# Fitting a minibinder to the chromophore lyase CpcS/CpeS

The surface this binder covers is a stretch of β-strands on the cyanobacterial chromophore lyase CpcS/CpeS, where hydrophobic side chains lie among polar and charged ones. The 69-residue minibinder lays its first two helices across it. None of these binders has been made or tested, so structures and binding effects alike are predictions.

Target sequence: MNISKFFRLSLGVWRSQRTGHNHELSHVEDLQSTVTASPLSLDDPQLLKCCRNCGIDSYDTSSPYRVDEDYEARFTHWEESHSYLVIPVPNPDNANQGTLFYCYLDLDLQPSRGTYELGRDGTLMLKISDENTVRDDRIWFPSANLRLHVSTIRPSDRSVTTTTFTSNVRTTPASSFPENKAIALQR

Starting binder: GRKLTEEEKVYLEMLKRFLDNLKYLLKFYGDDDDDDDDDIYRVAEFILNALGDFGNPELFEAFRRFIFR

Backbone model:
């Protein structure tokens, strides 16, 4: 496994299920979505804009892609879509380590900057920090059609740690989806 | 095994619920080549290792005993 193959495996359409603890209500919650990860050309206008904001050249990136998350509206007060770019910038001496940016398209937020490391076992390890939080992620493909994600967020001004478990199971390509038909995971 | 703390009970509930949801999702979208539950155990092991590495070693030990009996 190398980093280019890892990000290429991330592309496609996924049925996503997330489990997390709601500390306000003291119970475990589930959230379902459809995730579409689409490749970006290095000349894509949105990528170029994000790269300027991050102070990087798009031609120094490797396999940048767009993620569109479409949450089931009936189960959440979330926005009905979530769109962002994933922009890896490999280290010159070792492409399995580098910098990674998240650039948010549908929210007025500054890009998130972090580091990535691809382990020998094929696990991608991310650390993403801002003024208020540190996020640690582990992402792994047990197979080409199953993508796992464990995330832990530690707020700097609170002691409460938030952890989520996410599974993504590959579905059909987006072009083959029936209009307005998504498979419900919860009853 | 020792008695679980309240925090450990929450993470165990999260893990059980996550694995149940994944099993259901795989029945719906999974292929038929993989009738073995070995994938569920590998997933559980991945989650437990990630929790241990994130500074929750007590959760790692508690879950290991419940999952790999």
């Amino acid at each position: 496994m190398n980093i280019s193959k890892f990000f290429r495996l991330s592309l496609g359409v996924w049925r996503s299920q997330r489990t997390g603890h709601n500390h306000e209500l003291s119970h475990v919650e589930d959230l379902q979505s459809t995730v579409t990860a689409s490749p970006l050309s290095l000349d894509d206008p949105q990528l170029l804009k994000c790269c300027r904001n991050c102070g990087i050249d798009s031609y120094d990136t490797s396999s940048p892609y767009r993620v569109d998350e479409d949450y089931e509206a009936r189960f959440t007060h979330w926005e009905e879509s979530h769109s962002y770019l994933v922009i890896p910038v490999p280290n010159p001496d070792n492409a399995n380590q580098g910098t990674l940016f998240y650039c948010y398209l549908d929210l007025d937020l500054q890009p998130s900057r972090g580091t990535y490391e691809l382990g020998r076992d094929g696990t991608l390890m991310l650390k993403i920090s801002d003024e208020n939080t540190v996020r640690d992620d582990r992402i792994w493909f047990p197979s080409a059609n199953l993508r796992l994600h464990v995330s832990t967020i530690r707020p700097s001004d609170r002691s409460v740690t938030t952890t989520t478990f996410t599974s993504n199971v590959r579905t059909t390509p987006a072009s083959s989806f029936p209009e307005n038909k998504a498979i419900a995971l919860q009853r | 095994g020792r008695k679980l703390t309240e925090e450990e009970k929450v993470y165990l509930e999260m893990l059980k619920r996550f694995l149940d949801n994944l099993k259901y999702l795989l029945k719906f979208y999974g292929d038929d080549d993989d009738d073995d539950d070995d994938d569920i155990y590998r997933v559980a092991e991945f989650i437990l290792n990630a929790l241990g590495d994130f500074g929750n070693p007590e959760l790692f030990e508690a879950f290991r005993r419940f999952i790999f009996r």

Each design applies its swaps to the working design, the best so far. Because the swaps come together, any reason offered for an outcome is an inference.

## V10E, R17K and V43T

Can lysine replace arginine on helix 1 while two valines turn polar? Predicted affinity is much lower. Binder R17 forms a salt bridge with target D30 and a hydrogen bond to the backbone of target V28; lysine keeps neither, despite its charge. As the binder shifts, its E10 loses target H21 and its T43 only grazes target L148.

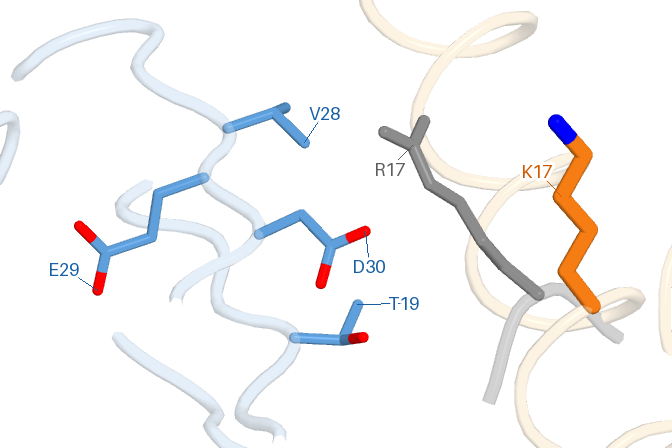
R17K near target V28 and D30, with the old side chain gray, the new one orange and target residues blue. Dashes in these pictures mark polar contacts in a single prediction; the text goes by what most predictions agree on, which may be fewer bonds.

## Y24F, L25S and F54N

What if serine replaces a contacting leucine and two aromatics without steady contacts change? The design comes out behind in the prediction. Binder L25 rests against target R15 and V169, whereas serine hardly reaches V169, so lost hydrophobic contact is a plausible cause. Binder F24 stays clear of the target, and N54 only brushes it.

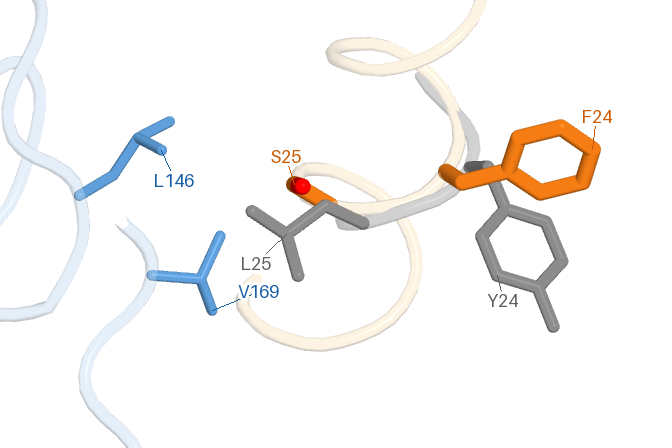
L25S and Y24F with target L146 and V169, the old binder overlaid on the new pose.

## V10L, Y11E and Y24M

How does helix 1 fare with a larger aliphatic residue, an acid and a methionine? The predicted effect is strongly negative. Binder L10 adds contact with target V28, but E11 gives up the tyrosine's contact with target T163, and M24 finds no partner. On helix 2, binder A50 also leaves target R138 and V150.

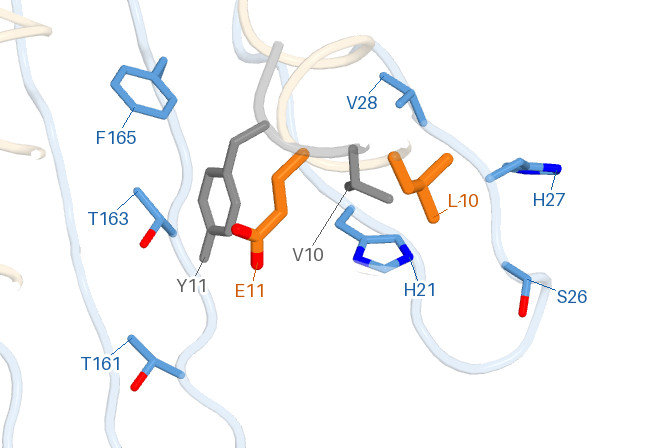
V10L and Y11E near target H21, V28 and T163.

## R17N, F18L and N21Y

Can a ring leave position 18 and appear at 21 while the arginine becomes asparagine? This is expected to reduce affinity. Binder F18 spans target T19, F165, T166 and S167; leucine retains only F165. In a different pose, binder Y21 hydrogen-bonds to target Q17 and S167, which apparently cannot offset that loss and the missing salt bridge.

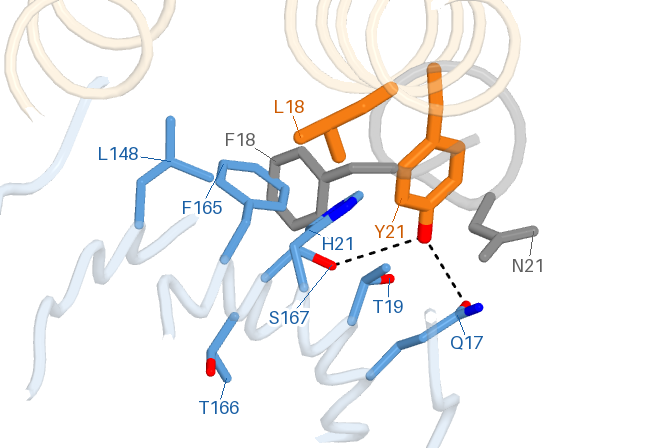
F18L and N21Y among target Q17, T19, F165 and S167.

## N21T, Y29D and F46N

What happens when two aromatics become small and polar, and an asparagine becomes threonine? The combination is predicted to be very damaging, and no reliable arrangement emerges. Binder F46 ordinarily covers target W140, L148 and V150, while Y29 lies against target V169. Asparagine and aspartate are probably poor partners for such nonpolar side chains.

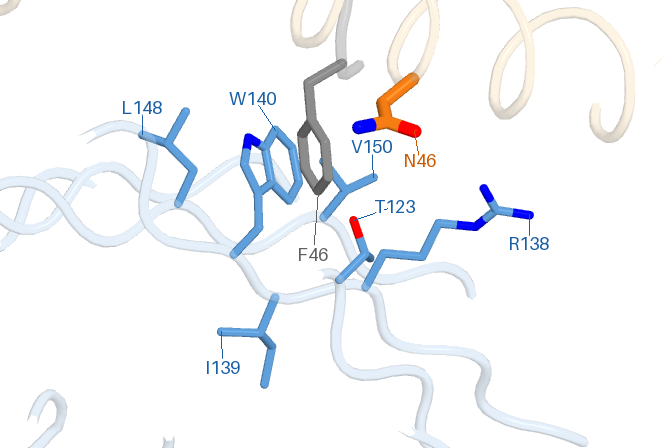
F46N beside target W140, L148 and V150.

## L15H, F18V and R42Y

Does it help to add rings at 15 and 42 and remove the one at 18? The design falls far behind in the prediction, with its placement uncertain. Valine is likely too short to cover the strands as binder F18 does. Binder R42's contact with target W140 is also at stake, while L15 only skims target F165 to begin with.

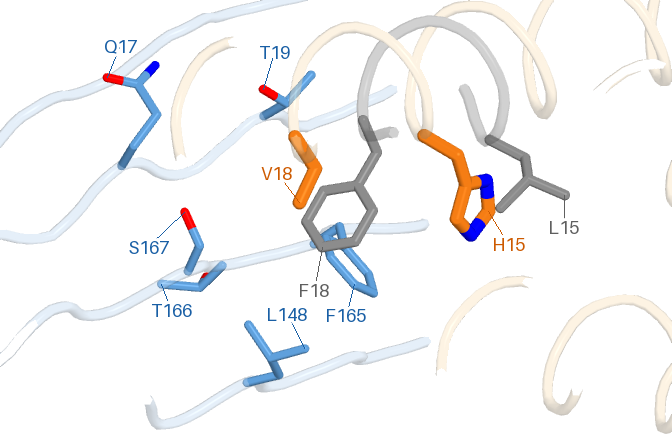
F18V and L15H near target T19, F165 and S167.

## F18Y, N21Q and A50S

What about two added hydroxyls and a longer amide? Predicted affinity is lower. Binder Y18 gains a hydrogen bond to target S167 but loses T19 and T166. Binder Q21 drops the asparagine's hydrogen bond to target D30, and S50 leaves target R138 and V150 as the pose shifts. Even modest additions seem to alter the fit.

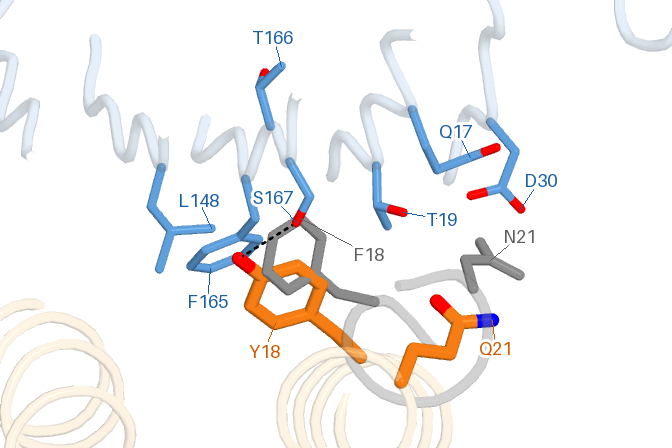
F18Y and N21Q with target T19, D30 and S167.

## M14Q, Y29Q and A50F

Can two glutamines be combined with a ring on helix 2? The predicted effect is sharply negative, and the binder has no dependable position. Binder M14 sits among target T19, H21, V28 and F165, which may not suit a long polar side chain. Phenylalanine could also crowd the space between binder position 50 and target V150.

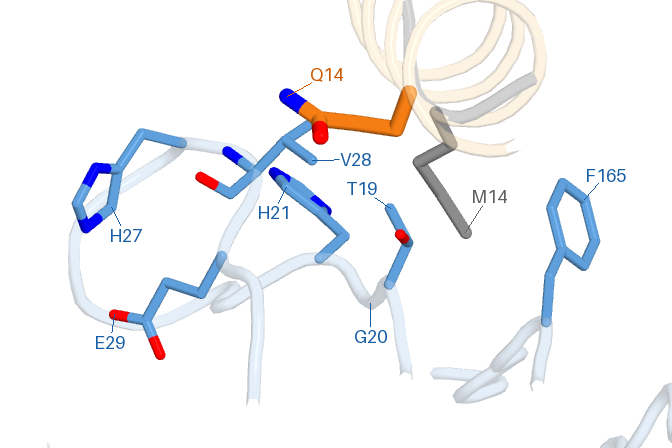
M14Q near target T19, H21, V28 and F165, the variant overlaid on the earlier pose.

## L15K, R17E and I47T

How about adding one charge, reversing another and making an isoleucine polar? Affinity is expected to drop steeply, and no convincing complex results. In the earlier pose, binder E17 would face the like charge of target D30. Binder T47 would offer less hydrophobic surface to target V150 and F165.

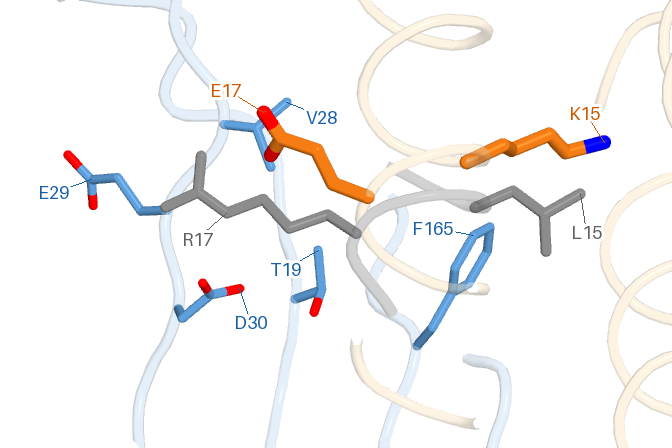
R17E and L15K near target D30 and F165, the variant overlaid on the earlier pose.

## Y11F, M14A and F18H

What if helix 1 loses a hydroxyl, trades methionine for alanine and takes a histidine? This is predicted to be advantageous. The binder shifts, and its F11 takes over the methionine's partners, target T19, G20, H21, V28 and F165, perhaps using room left by alanine. Binder H18 keeps a ring against the strands while hydrogen-bonding to target T19 and S167, a good chemical match for their hydroxyls. All three swaps enter the working design.

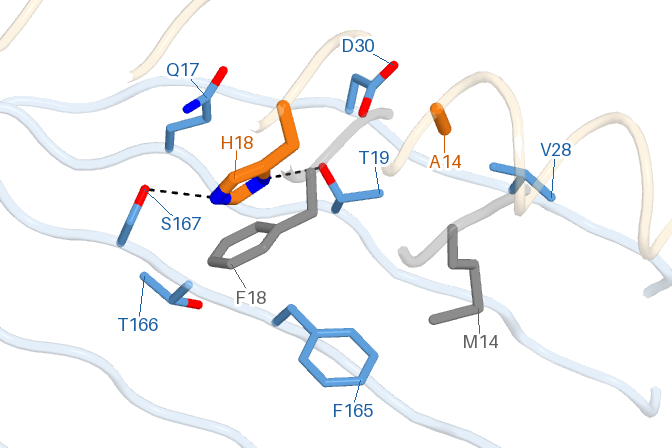
F18H and M14A among target T19, V28, F165 and S167.

## N21Y, I47Q and D53N

Can helix 2 take two amides while helix 1 gains a tyrosine? The prediction puts this design behind. Neutral binder N53 loses the aspartate's salt bridge with target R138. Binder Y21 touches target Q17 without the asparagine's hydrogen bond, and Q47 sets a polar group against target F165.

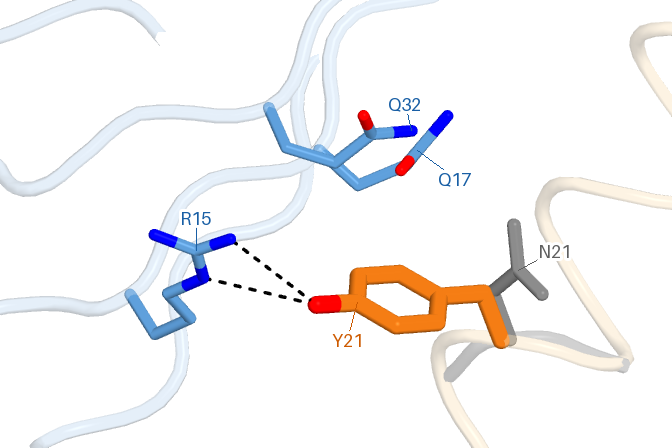
N21Y beside target R15, Q17 and Q32.

## L15I, V43L and I47L

Are aliphatic side chains interchangeable here? The exchange is expected to reduce affinity. In a shifted pose, binder I15 adds target T19, and L43 trades target L148 for V150 and F165. Binder L47, however, leaves F165 and scarcely meets target T163. With gains and losses mixed, the contacts give no clear explanation.

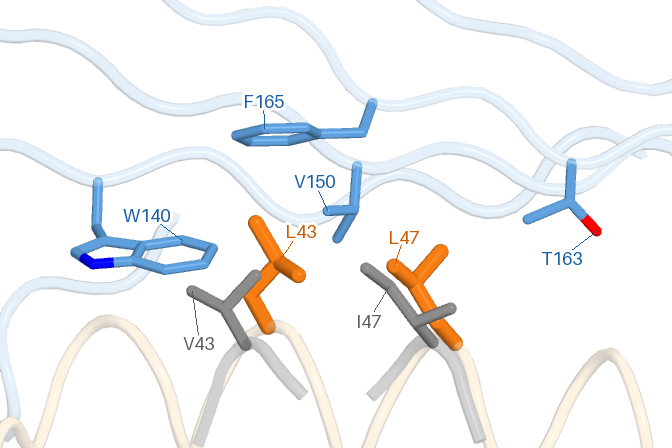
V43L and I47L near target V150, T163 and F165, the old binder overlaid on the new pose.

## V43E, F46W and A50E

What do two acids and a larger ring do on helix 2? They are predicted to be highly damaging. Binder E43 hydrogen-bonds to target W140, and E50 forms a salt bridge with target R138. Yet binder W46 loses target L148 and V150, and the shifted helix 1 loses its salt bridge to target D30. The new polar contacts seem to be poor compensation.

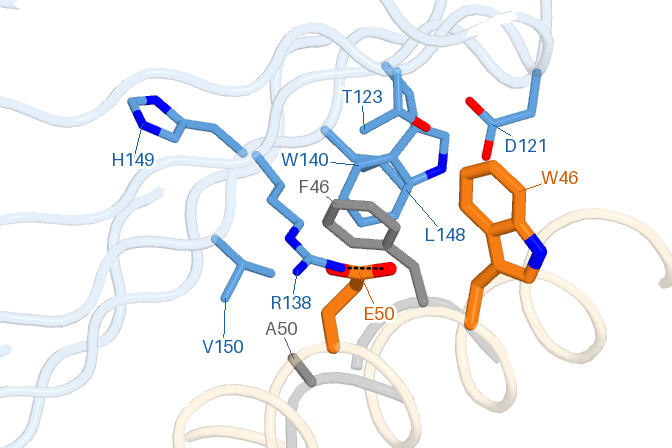
F46W and A50E with target R138, W140, L148 and V150.

## A14K, L22H and L26K

Will helix 1 accept two lysines and another histidine? Predicted affinity is far lower. After a shift, binder K14, H22 and K26 meet target V28, L148 and L146, respectively. These partners are nonpolar and probably cannot repay the cost of shielding polar groups from water. The salt bridge to target D30 also goes.

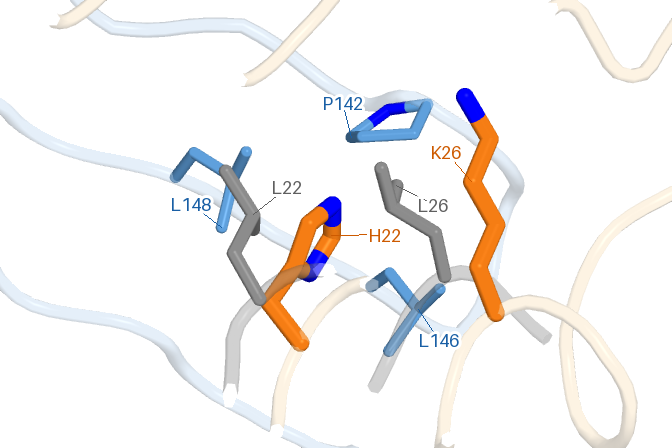
L22H and L26K near target L146 and L148, the old binder overlaid on the new pose.

## E7D, F46P and F54I

What follows from a shorter acid and the removal of two rings? The predicted effect is negative. Binder D7 still hydrogen-bonds to target H21, but no longer to S26. Binder P46 retains only target W140 and may distort the helix, while I54 largely loses the phenylalanine's hold on target V150, T152 and T163.

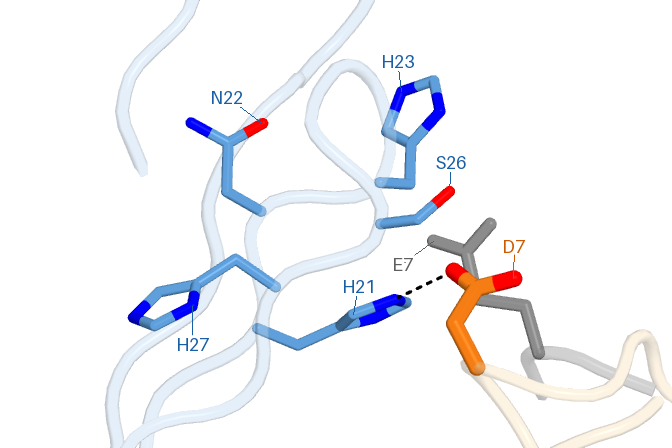
E7D beside target H21 and S26.

## L26S, A50S and L51H

Can three nonpolar positions turn polar? Affinity is expected to fall. Binder S26 loses the leucine's contact with target V169, and positions 50 and 51 both leave target F165 as the pose shifts. Binder H51 gains a hydrogen bond to target T163, but the salt bridge to target R138 disappears.

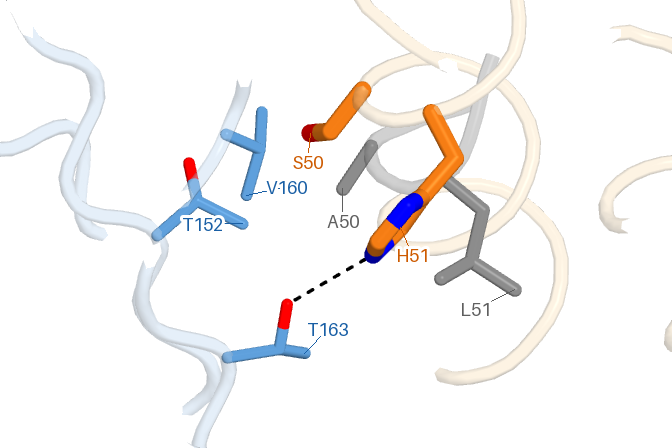
A50S and L51H with target T152, V160 and T163, the old binder overlaid on the new pose.

## E7K, G30R and V43I

What about two positive charges and a slightly larger branched side chain? The design comes out ahead in the prediction. In a shifted pose, binder I43 reaches target W140, V150 and F165 in place of L148, and R30 meets target P142, where glycine had no steady partner. Binder K7 touches target S26 but gives up the glutamate's hydrogen bonds. Broader packing may explain the gain, and all three swaps join the working design.

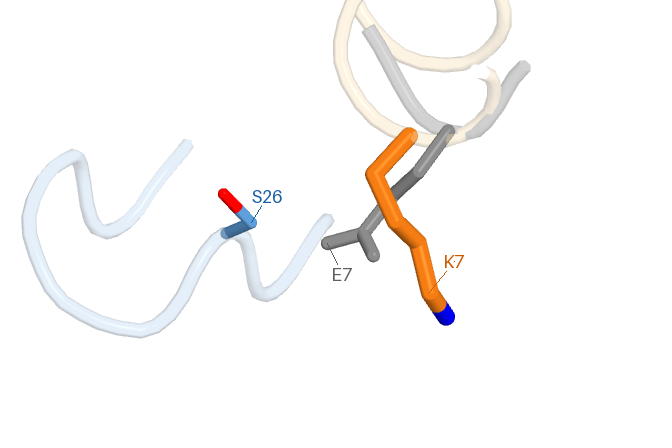
E7K beside target S26, the old binder overlaid on the new pose.

## Y29I, N49A and F63L

Does it matter if a contacting tyrosine shrinks along with two residues lacking steady contacts? Predicted affinity is much lower. Binder I29 keeps target V169 but loses N145, and as the pose shifts, binder F11 leaves target T19 and G20. Binder A49 hardly contacts the target and L63, on helix 3, stays away, though an effect on the binder's fold is possible.

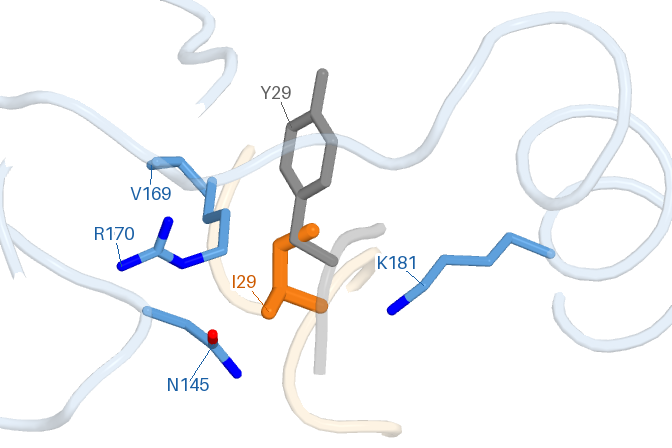
Y29I near target N145 and V169, the old binder overlaid on the new pose.

## The resulting binder

The best design carries E7K, Y11F, M14A, F18H, G30R and V43I. It comes out far ahead of the start in the prediction, with a confidently modelled interface.

Final binder: GRKLTEKEKVFLEALKRHLDNLKYLLKFYRDDDDDDDDDIYRIAEFILNALGDFGNPELFEAFRRFIFR

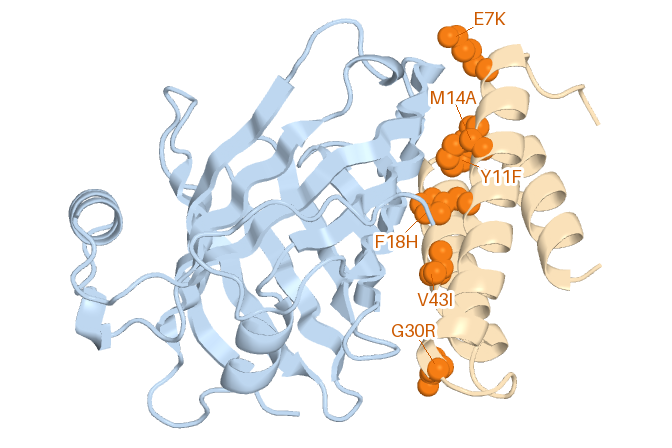
The final complex, with the target pale blue, the binder pale orange and side chains that differ from the start as orange spheres.

## What this target wants

On helix 1, the predictions favor phenylalanine at binder position 11 over target T19, H21 and V28, paired with alanine at 14 and a histidine at 18 that hydrogen-bonds to target T19 and S167. Binder R17 supplies the salt bridge to target D30. Further along, leucines at 22, 25 and 26 and tyrosine at 29 cover the patch around target L146, L148 and V169.

On helix 2, they favor isoleucine at 43 against target W140, V150 and F165, phenylalanine at 46 over target V150, isoleucine at 47 and a small alanine at 50. Binder D53 offers an acid to a target arginine, R154 in the final pose.

These preferences come from grouped swaps, so no single residue's contribution is established. The predictions discourage replacing binder R17 or F46, enlarging A50, and putting charged or small polar side chains on the hydrophobic patches, even when a new hydrogen bond or salt bridge forms.